Q: The target is an (S)-ureidoglycine aminohydrolase cupin domain-containing protein from Micrococcales.

Target sequence: MNQQHHVAALRPLERDLGERSPKPTAVTDGMLEASDSLWGRAGLDVGYWECTPGRFTATRDGYTEICQILSGRVSIEVEGEAPVTLEAGDTLVMPSGWRGVWTVHETVRKLYVIVDDAPAP

Starting nanobody, numbered sequentially: QVQLQQSGGGLVQAGGSLRLSCAASGRTSFRNSVGWFRQAPGKEREFVGGINWRSGITTYADSVRGRFTISRDDAKATVYLQMNSLKPEDTAVYYCATAAGGPFALRNTDDVIWGQGTQVTVSS

A model of the two together, with the target as the first chain:
């Protein structure tokens, strides 16, 4: 019955990601985020995310995120490293254990791929 | 803001079944993902399984695969965890949670909205 098919998302910038809601880790008032999964299975999650301007903190505990910015502009700050600014087309990898601060300059949308860590021994 | 209300826990003998419920209330329904976690005495909170609210796609931890099933009722804004073939090792406080992103984004514990917790006790 359940046959595996490919999944295609055309025109990702026009995709409705659903109702935006407050970003819980925002340090700036009024930041709103939304996301929608495209495909997933145990240990993998692929989807889209968007967020309005402001600053928020982020961590990646127990998984790695590979993402590509589709629109907007963000700066990434990690303690002890120079800030990096990302725009459409740029790729960011946040390995497991990563932590940092995002500053969203223009409403950003990204494709994300989340890969779970191997189970603890 | 979304608020989560849990119900359905209790005491059950090994081999039995329970169904937990997690209902969203407030001005909006669940975020993109809803998941279940559990925490046994003396252990860290662990992921049990999750569902993408909009698509219905589910994922499960290996320890519960084949025994637990997550489902949703859109009309009631409710997610269920059906737990079958329960073992004493399943004894824990069970939490539902919702977050933006897919089910594994629920591991960003600062970035999720948690339910209040429901005790499940499985006696031998």

A: All structures and binding effects here are computational predictions rather than laboratory measurements.

Q: What are T59I in the binder's CDR2 and G102I, F104I and D110R in its CDR3 likely to do to binding?

A: Likely diminish it greatly. All four original residues only graze the target, with Gly102 near its Asp45 and Tyr112, yet the variant has no reliable pose. Such light contacts don't explain the loss, and the starting sequence remains the working design.

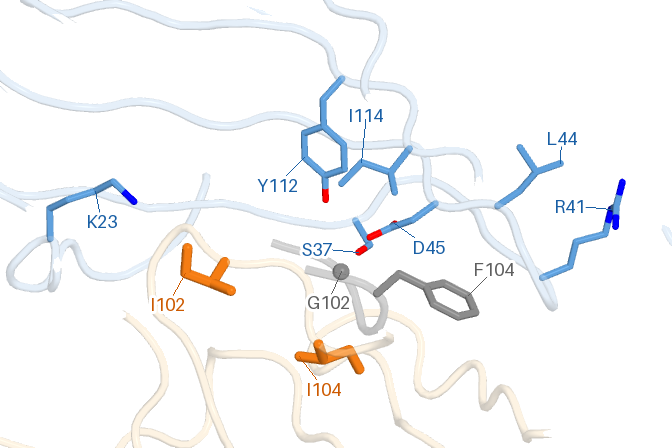
F104I and G102I overlaid on the earlier pose near target Arg41, Asp45 and Tyr112, with old side chains gray, new ones orange and target residues blue. Dashes in these pictures mark polar contacts in a single prediction; the discussion ignores those that don't recur across predictions.

Q: How would you describe the impact of R31D in CDR1, R54I in CDR2, and A100G and G101R in CDR3?

A: Strongly negative, most likely. Binder Arg31 and Arg54 form salt bridges with target Glu33 and Asp36, while Ala100 rests against Glu33 and the Gly101 backbone hydrogen-bonds to Ser35. The variant finds no convincing placement, plausibly because both arginines are taken from an acidic surface.

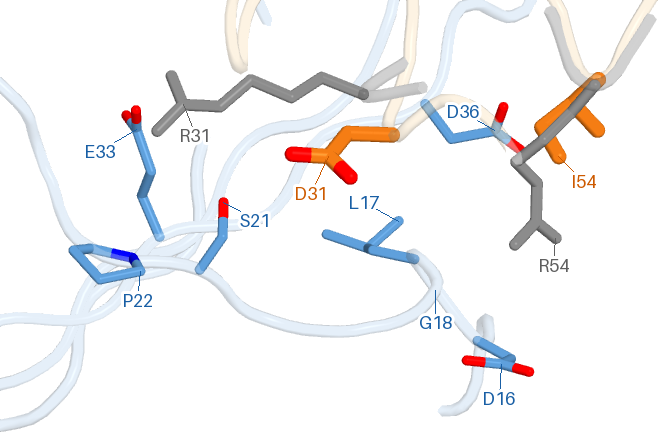
R54I and R31D overlaid on the earlier pose near target Asp16, Glu33 and Asp36.

Q: How should the variant with N108F and D111Y, both in CDR3, rank against the working design?

A: Far below it, by prediction, and with no dependable pose. Binder Asn108 only brushes target Tyr63 and its neighbors, but Asp111 pairs with target Lys23. Tyrosine cannot supply that negative charge, which may be the cost.

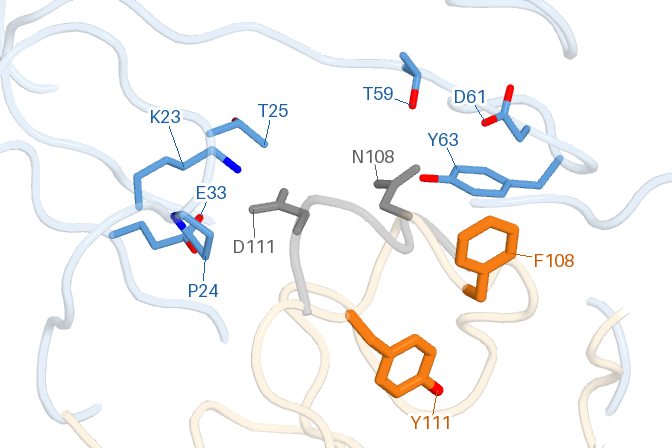
D111Y and N108F overlaid on the earlier pose near target Lys23, Glu33 and Tyr63.

Q: Weaker or stronger: the binder with N32D and G102I?

A: Weaker, as modelled. In CDR1, Asn32 lies against target Ser35 and Asp36 and hydrogen-bonds to Ser37. The variant's placement is uncertain, so the new charge cannot be separated from the added bulk at binder position 102.

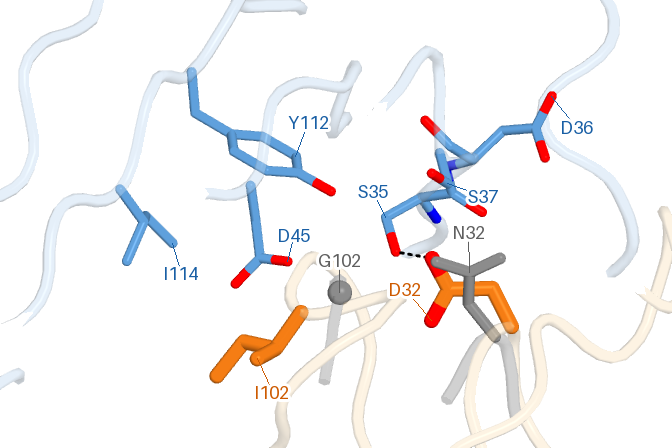
N32D and G102I near target Ser35, Asp36, Ser37 and Asp45.

Q: Do G102Y and P103N undermine what the working design already does well?

A: Yes, they are predicted to, leaving no reliable pose. Both original CDR3 residues merely skim target Ser37 and Asp45. Glycine allows unusual backbone angles and proline restricts them, so the pair may matter for the loop's shape.

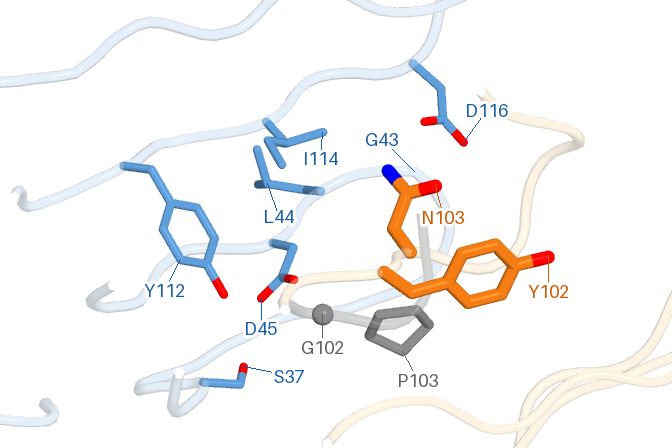
G102Y and P103N near target Ser37, Asp45 and Tyr112.

Q: Do D110P and D111G in CDR3 leave affinity intact?

A: No, predicted affinity drops, and the pose becomes uncertain. Binder Asp110 hardly reaches target Pro24 and Thr25, but glycine at 111 gives up the salt bridge to Lys23. Both changes could also reshape the backbone.

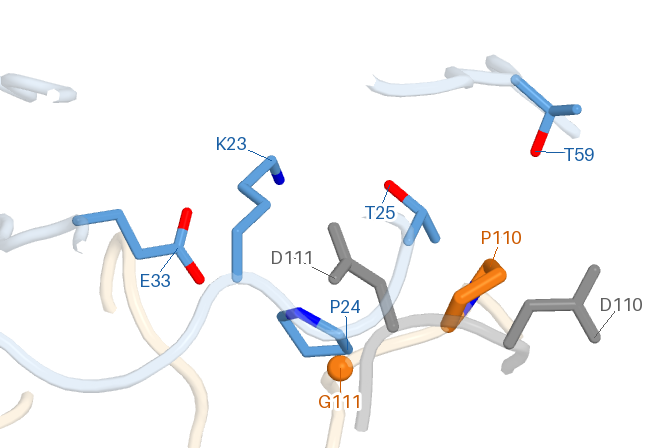
D111G and D110P near target Lys23, Pro24 and Thr25.

Q: What are N32A and D111E likely to do to binding?

A: Likely enhance it greatly, and this becomes the working design. Binder Ala32 keeps only the packing against target Ser35. The longer Glu111 holds target Lys23, reaches Arg60 as well, and escapes Asp111's closeness to the like-charged Glu33.

The pose also shifts. Binder Gln1 hydrogen-bonds to the target's Pro22 backbone, Arg31 bonds to Ser21 and Ala105 meets Asp45, while Ala100 leaves Glu33. Better charge pairing is a plausible reason, though neither change is seen alone.

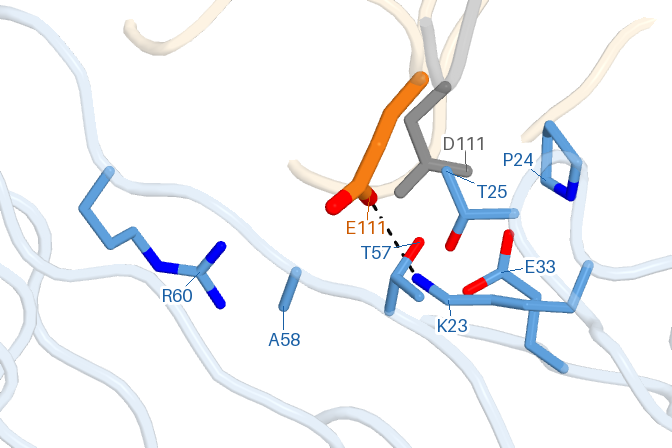
D111E near target Lys23, Glu33 and Arg60.

Q: How would you describe the impact of A32D, N52S, R54K and A100G?

A: Very negative, most likely. Binder Asp32 gains a hydrogen bond to target Ser35, and positions 52 and 100 have little contact to lose. In CDR2, however, Arg54 bridges target Asp16 and Asp36, whereas Lys54 keeps only a bond to the Leu17 backbone. Binder Glu111 also loses Arg60, and Ile113 leaves Pro24. These losses probably outweigh the gain.

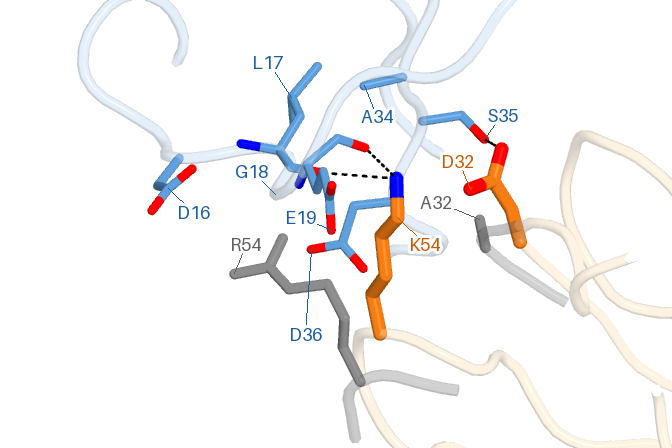
R54K and A32D near target Asp16, Leu17, Ser35 and Asp36.

Q: Where should the variant with N52Q and E111R rank?

A: Far below the working design in predicted binding, with no trustworthy pose. Binder Asn52 is only loosely engaged, so the likelier cause is the charge reversal at 111, where attraction to target Lys23 and Arg60 would become repulsion.

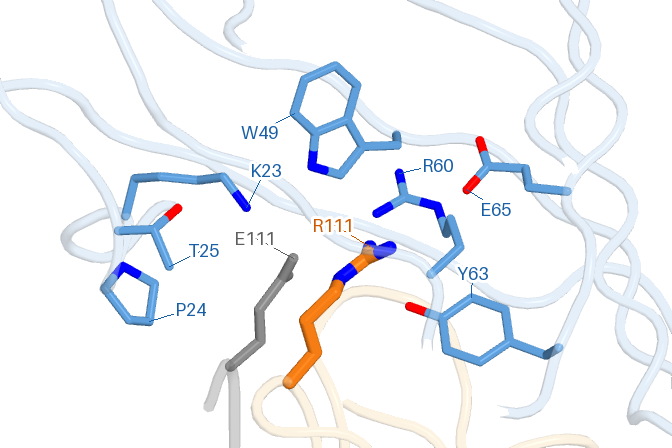
E111R near target Lys23, Arg60 and Glu65.

Q: Weaker or stronger: the binder with A105D and R107K in CDR3?

A: Much weaker, by prediction, and the pose is unresolved. Binder Ala105 sits against target Asp45 and Ile114, an awkward place for an acid. Arg107 lies on target Tyr63 and pairs with Asp116. Lysine keeps the charge but lacks arginine's flat, broad tip, so either change could contribute.

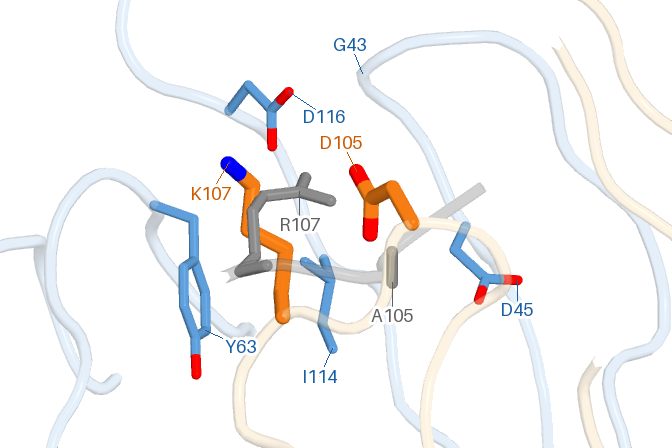
R107K and A105D near target Asp45, Tyr63 and Asp116.

Q: Do R31Y, G102A, F104L and I113L undermine the working design?

A: Yes, severely, in the predictions. Binder Tyr31 rests on target Ser21 but loses arginine's salt bridge to Glu33. Ala102 touches target Tyr112 without glycine's backbone bonds to it and Asp45. Leu104 moves from target Gly40 and Arg41 to Asp45, and Leu113 lets go of Pro24. The shifted pose pairs binder Arg27 with target Glu19, apparently too little compensation.

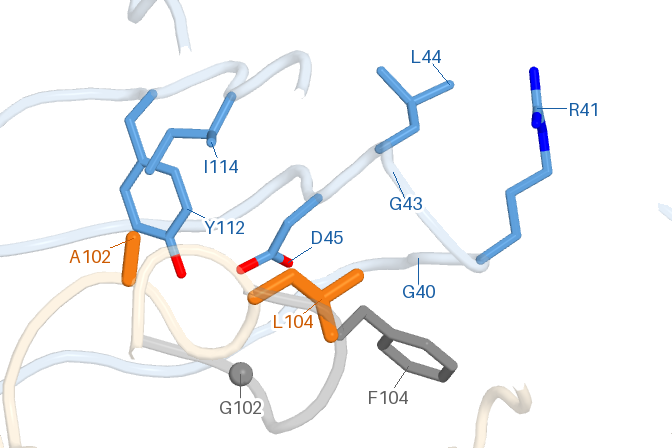
F104L and G102A near target Gly40, Arg41, Asp45 and Tyr112.

Q: Do G102S and D110Y leave affinity intact?

A: No, computed affinity falls sharply, and no clear pose emerges. Binder Asp110 is peripheral, while the Gly102 backbone bonds to target Asp45 and Tyr112. Even a small side chain may disturb that fit, though the tyrosine could share responsibility.

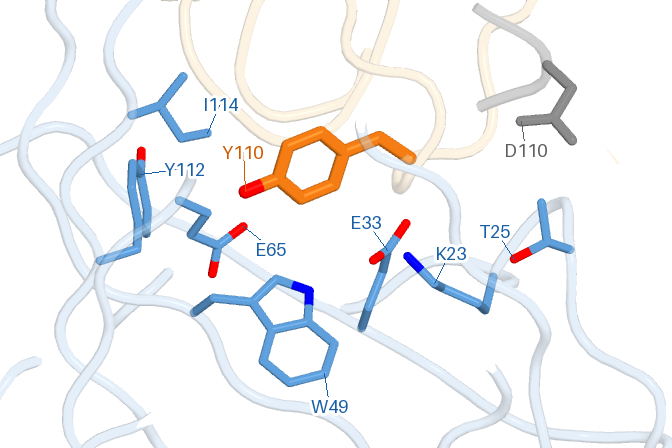
D110Y overlaid on the earlier pose near target Lys23, Thr25 and Glu33.

Q: What are T28S and A32N in CDR1, with F104Y and R107L in CDR3, likely to do?

A: Likely diminish binding greatly, leaving the placement uncertain. Binder Thr28 grazes the target loop around Glu19, Ala32 touches Ser35, and Phe104 leans on Gly40 and Arg41. The clearest chemical loss is at 107, since leucine cannot form a salt bridge with target Asp116.

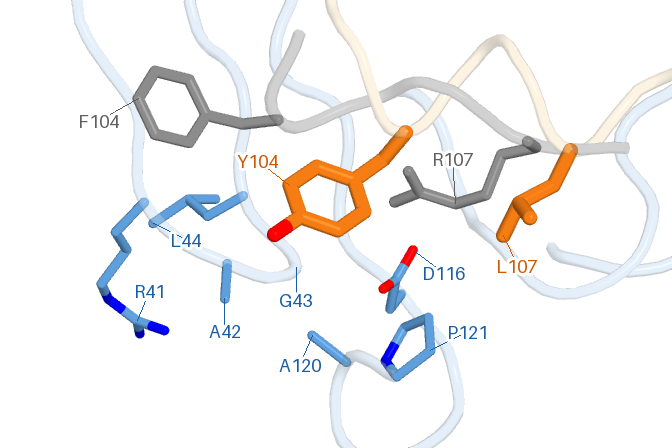
F104Y and R107L overlaid on the earlier pose near target Arg41, Gly43 and Asp116.

Q: How would you describe the impact of E111W and I113V?

A: Strongly negative, most likely, with no settled pose. Tryptophan removes the CDR3 charge facing target Lys23 and Arg60, and valine shortens the side chain resting on Pro24. The result fits a preference for an acid at binder position 111.

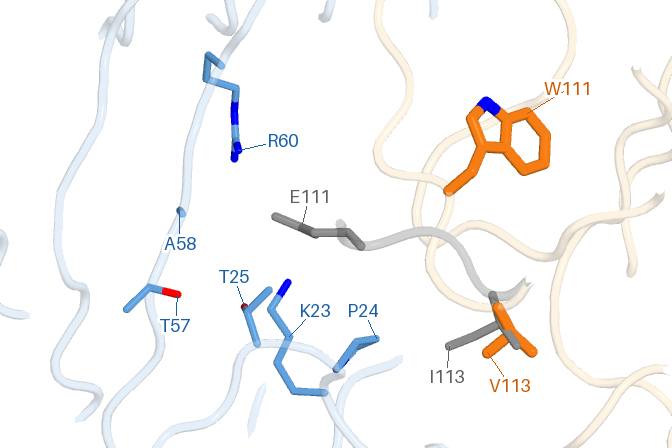
E111W and I113V overlaid on the earlier pose near target Lys23, Pro24 and Arg60.

Q: How should the variant with S55R and E111D rank?

A: Above the working design in predicted binding, so both changes carry forward. In CDR2, Ser55 has no lasting contact, whereas Arg55 pairs with target Asp36 despite lying near Arg15. Binder Asp111 keeps Lys23 and touches Thr25, but gives up Arg60 and again approaches Glu33. Binder Arg31 also loses its bond to Ser21. The new salt bridge may outweigh these costs, and reaching Arg60 appears dispensable.

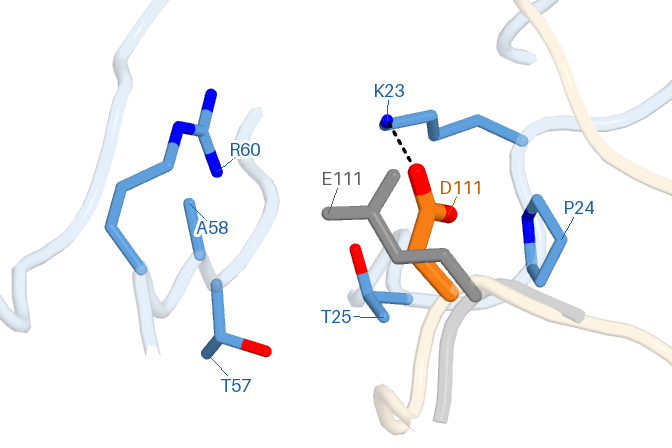
E111D near target Lys23, Thr25 and Arg60.

Q: Weaker or stronger: the binder with A32D, R54K, F104L and V112N?

A: Stronger, as modelled, making this the working design. Where binder Ala32 scarcely meets the target, Asp32 hydrogen-bonds to Ser35, Ser37 and the nearby backbone, despite the like charge of Asp36. Leu104 leaves target Gly40 and Arg41 to nestle among Gly43, Tyr63, Ile114, Val115 and Asp116, a partly hydrophobic patch, with its backbone bonded to Asp45. Lys54 retains only the Asp36 salt bridge, and binder Asn112 in CDR3, like the valine, makes no steady contact.

As the pose shifts, binder Asn52 gains a bond to target Ser37, while Arg55 loses Asp36, Gly102 loses Asp45 and Arg107 stops packing on Tyr63. A32D, R54K and F104L all appear in earlier, poorer variants, so their value seems to depend on context.

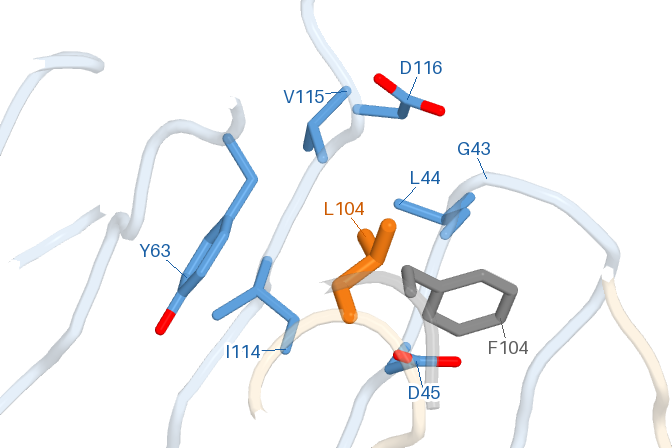
F104L, with the earlier binder overlaid on the new pose, near target Gly43, Tyr63, Ile114 and Val115.

Q: Do I57R in CDR2 and G101R in CDR3 undermine the working design?

A: Yes, heavily, by prediction. Binder Ile57 rests on target Gly40 and Arg41, while Arg57 holds nothing, perhaps repelled by Arg41. Binder Arg101 trades glycine's backbone bond to Ser35 for packing on Ser35, Trp49 and Tyr112 and a salt bridge to Glu65, but sits near the positive Arg60 and Lys110. The pose moves, and binder Asp32 loses its bond to Ser35.

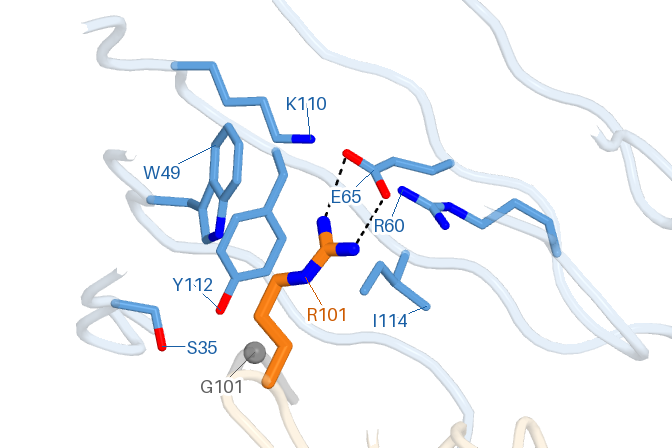
G101R near target Trp49, Arg60, Glu65 and Lys110.

Q: Do K54M and G102R leave affinity intact?

A: No, expected affinity drops steeply, with no credible pose. Methionine cannot keep binder Lys54's salt bridge to target Asp36, and arginine may crowd the spot where the Gly102 backbone bonds to target Tyr112.

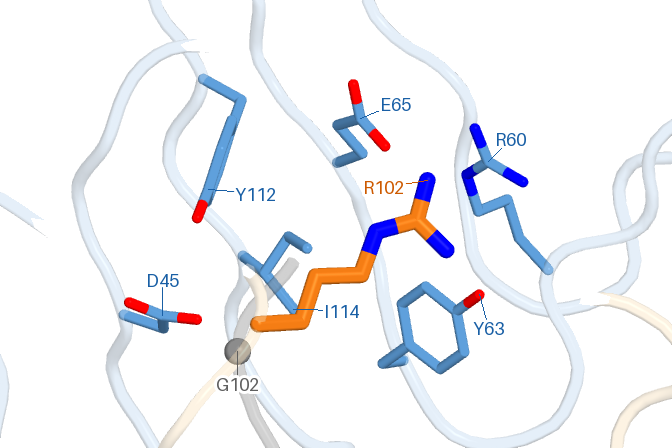
G102R near target Asp45, Glu65 and Tyr112.

Q: Which design comes out best overall?

A: The one from the sixteenth step, predicted to bind far better than the start, with a confidently modelled interface. It carries N32D, R54K, S55R, F104L and V112N, with position 111 back at aspartate.

Its sequence: QVQLQQSGGGLVQAGGSLRLSCAASGRTSFRDSVGWFRQAPGKEREFVGGINWKRGITTYADSVRGRFTISRDDAKATVYLQMNSLKPEDTAVYYCATAAGGPLALRNTDDNIWGQGTQVTVSS

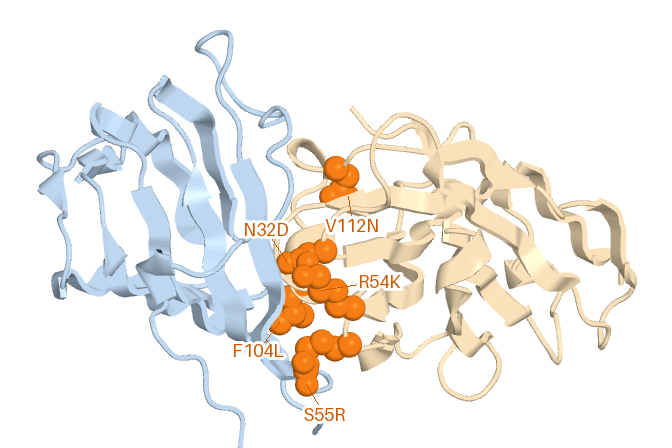
The final complex, with the target pale blue, the binder pale orange and side chains that differ from the start as orange spheres.

Q: What does this target want from a binder?

A: The predictions favor complementary charges: binder Arg31 against target Glu33, a basic residue at 54 against Asp36, Arg107 against Asp116, and an acid at 111 against Lys23.

In the final pose they also favor polar groups at binder positions 32 and 52 along the target's Ser35 to Ser37 stretch, and Asn108 bonding to target Thr59 and Tyr63. Packing comes from binder Leu104 beside target Tyr63 and Ile114, Ile57 on Gly40 and Arg41, and Arg55 along Ser37 to Trp39.

They disfavor removing or reversing those paired charges, putting an acid at binder position 105, and replacing Gly101 or Gly102, whose backbones bond to target Ser35 and Tyr112. Every step combines several changes, so these preferences remain inferences, and a side chain that suits one pose may not suit another.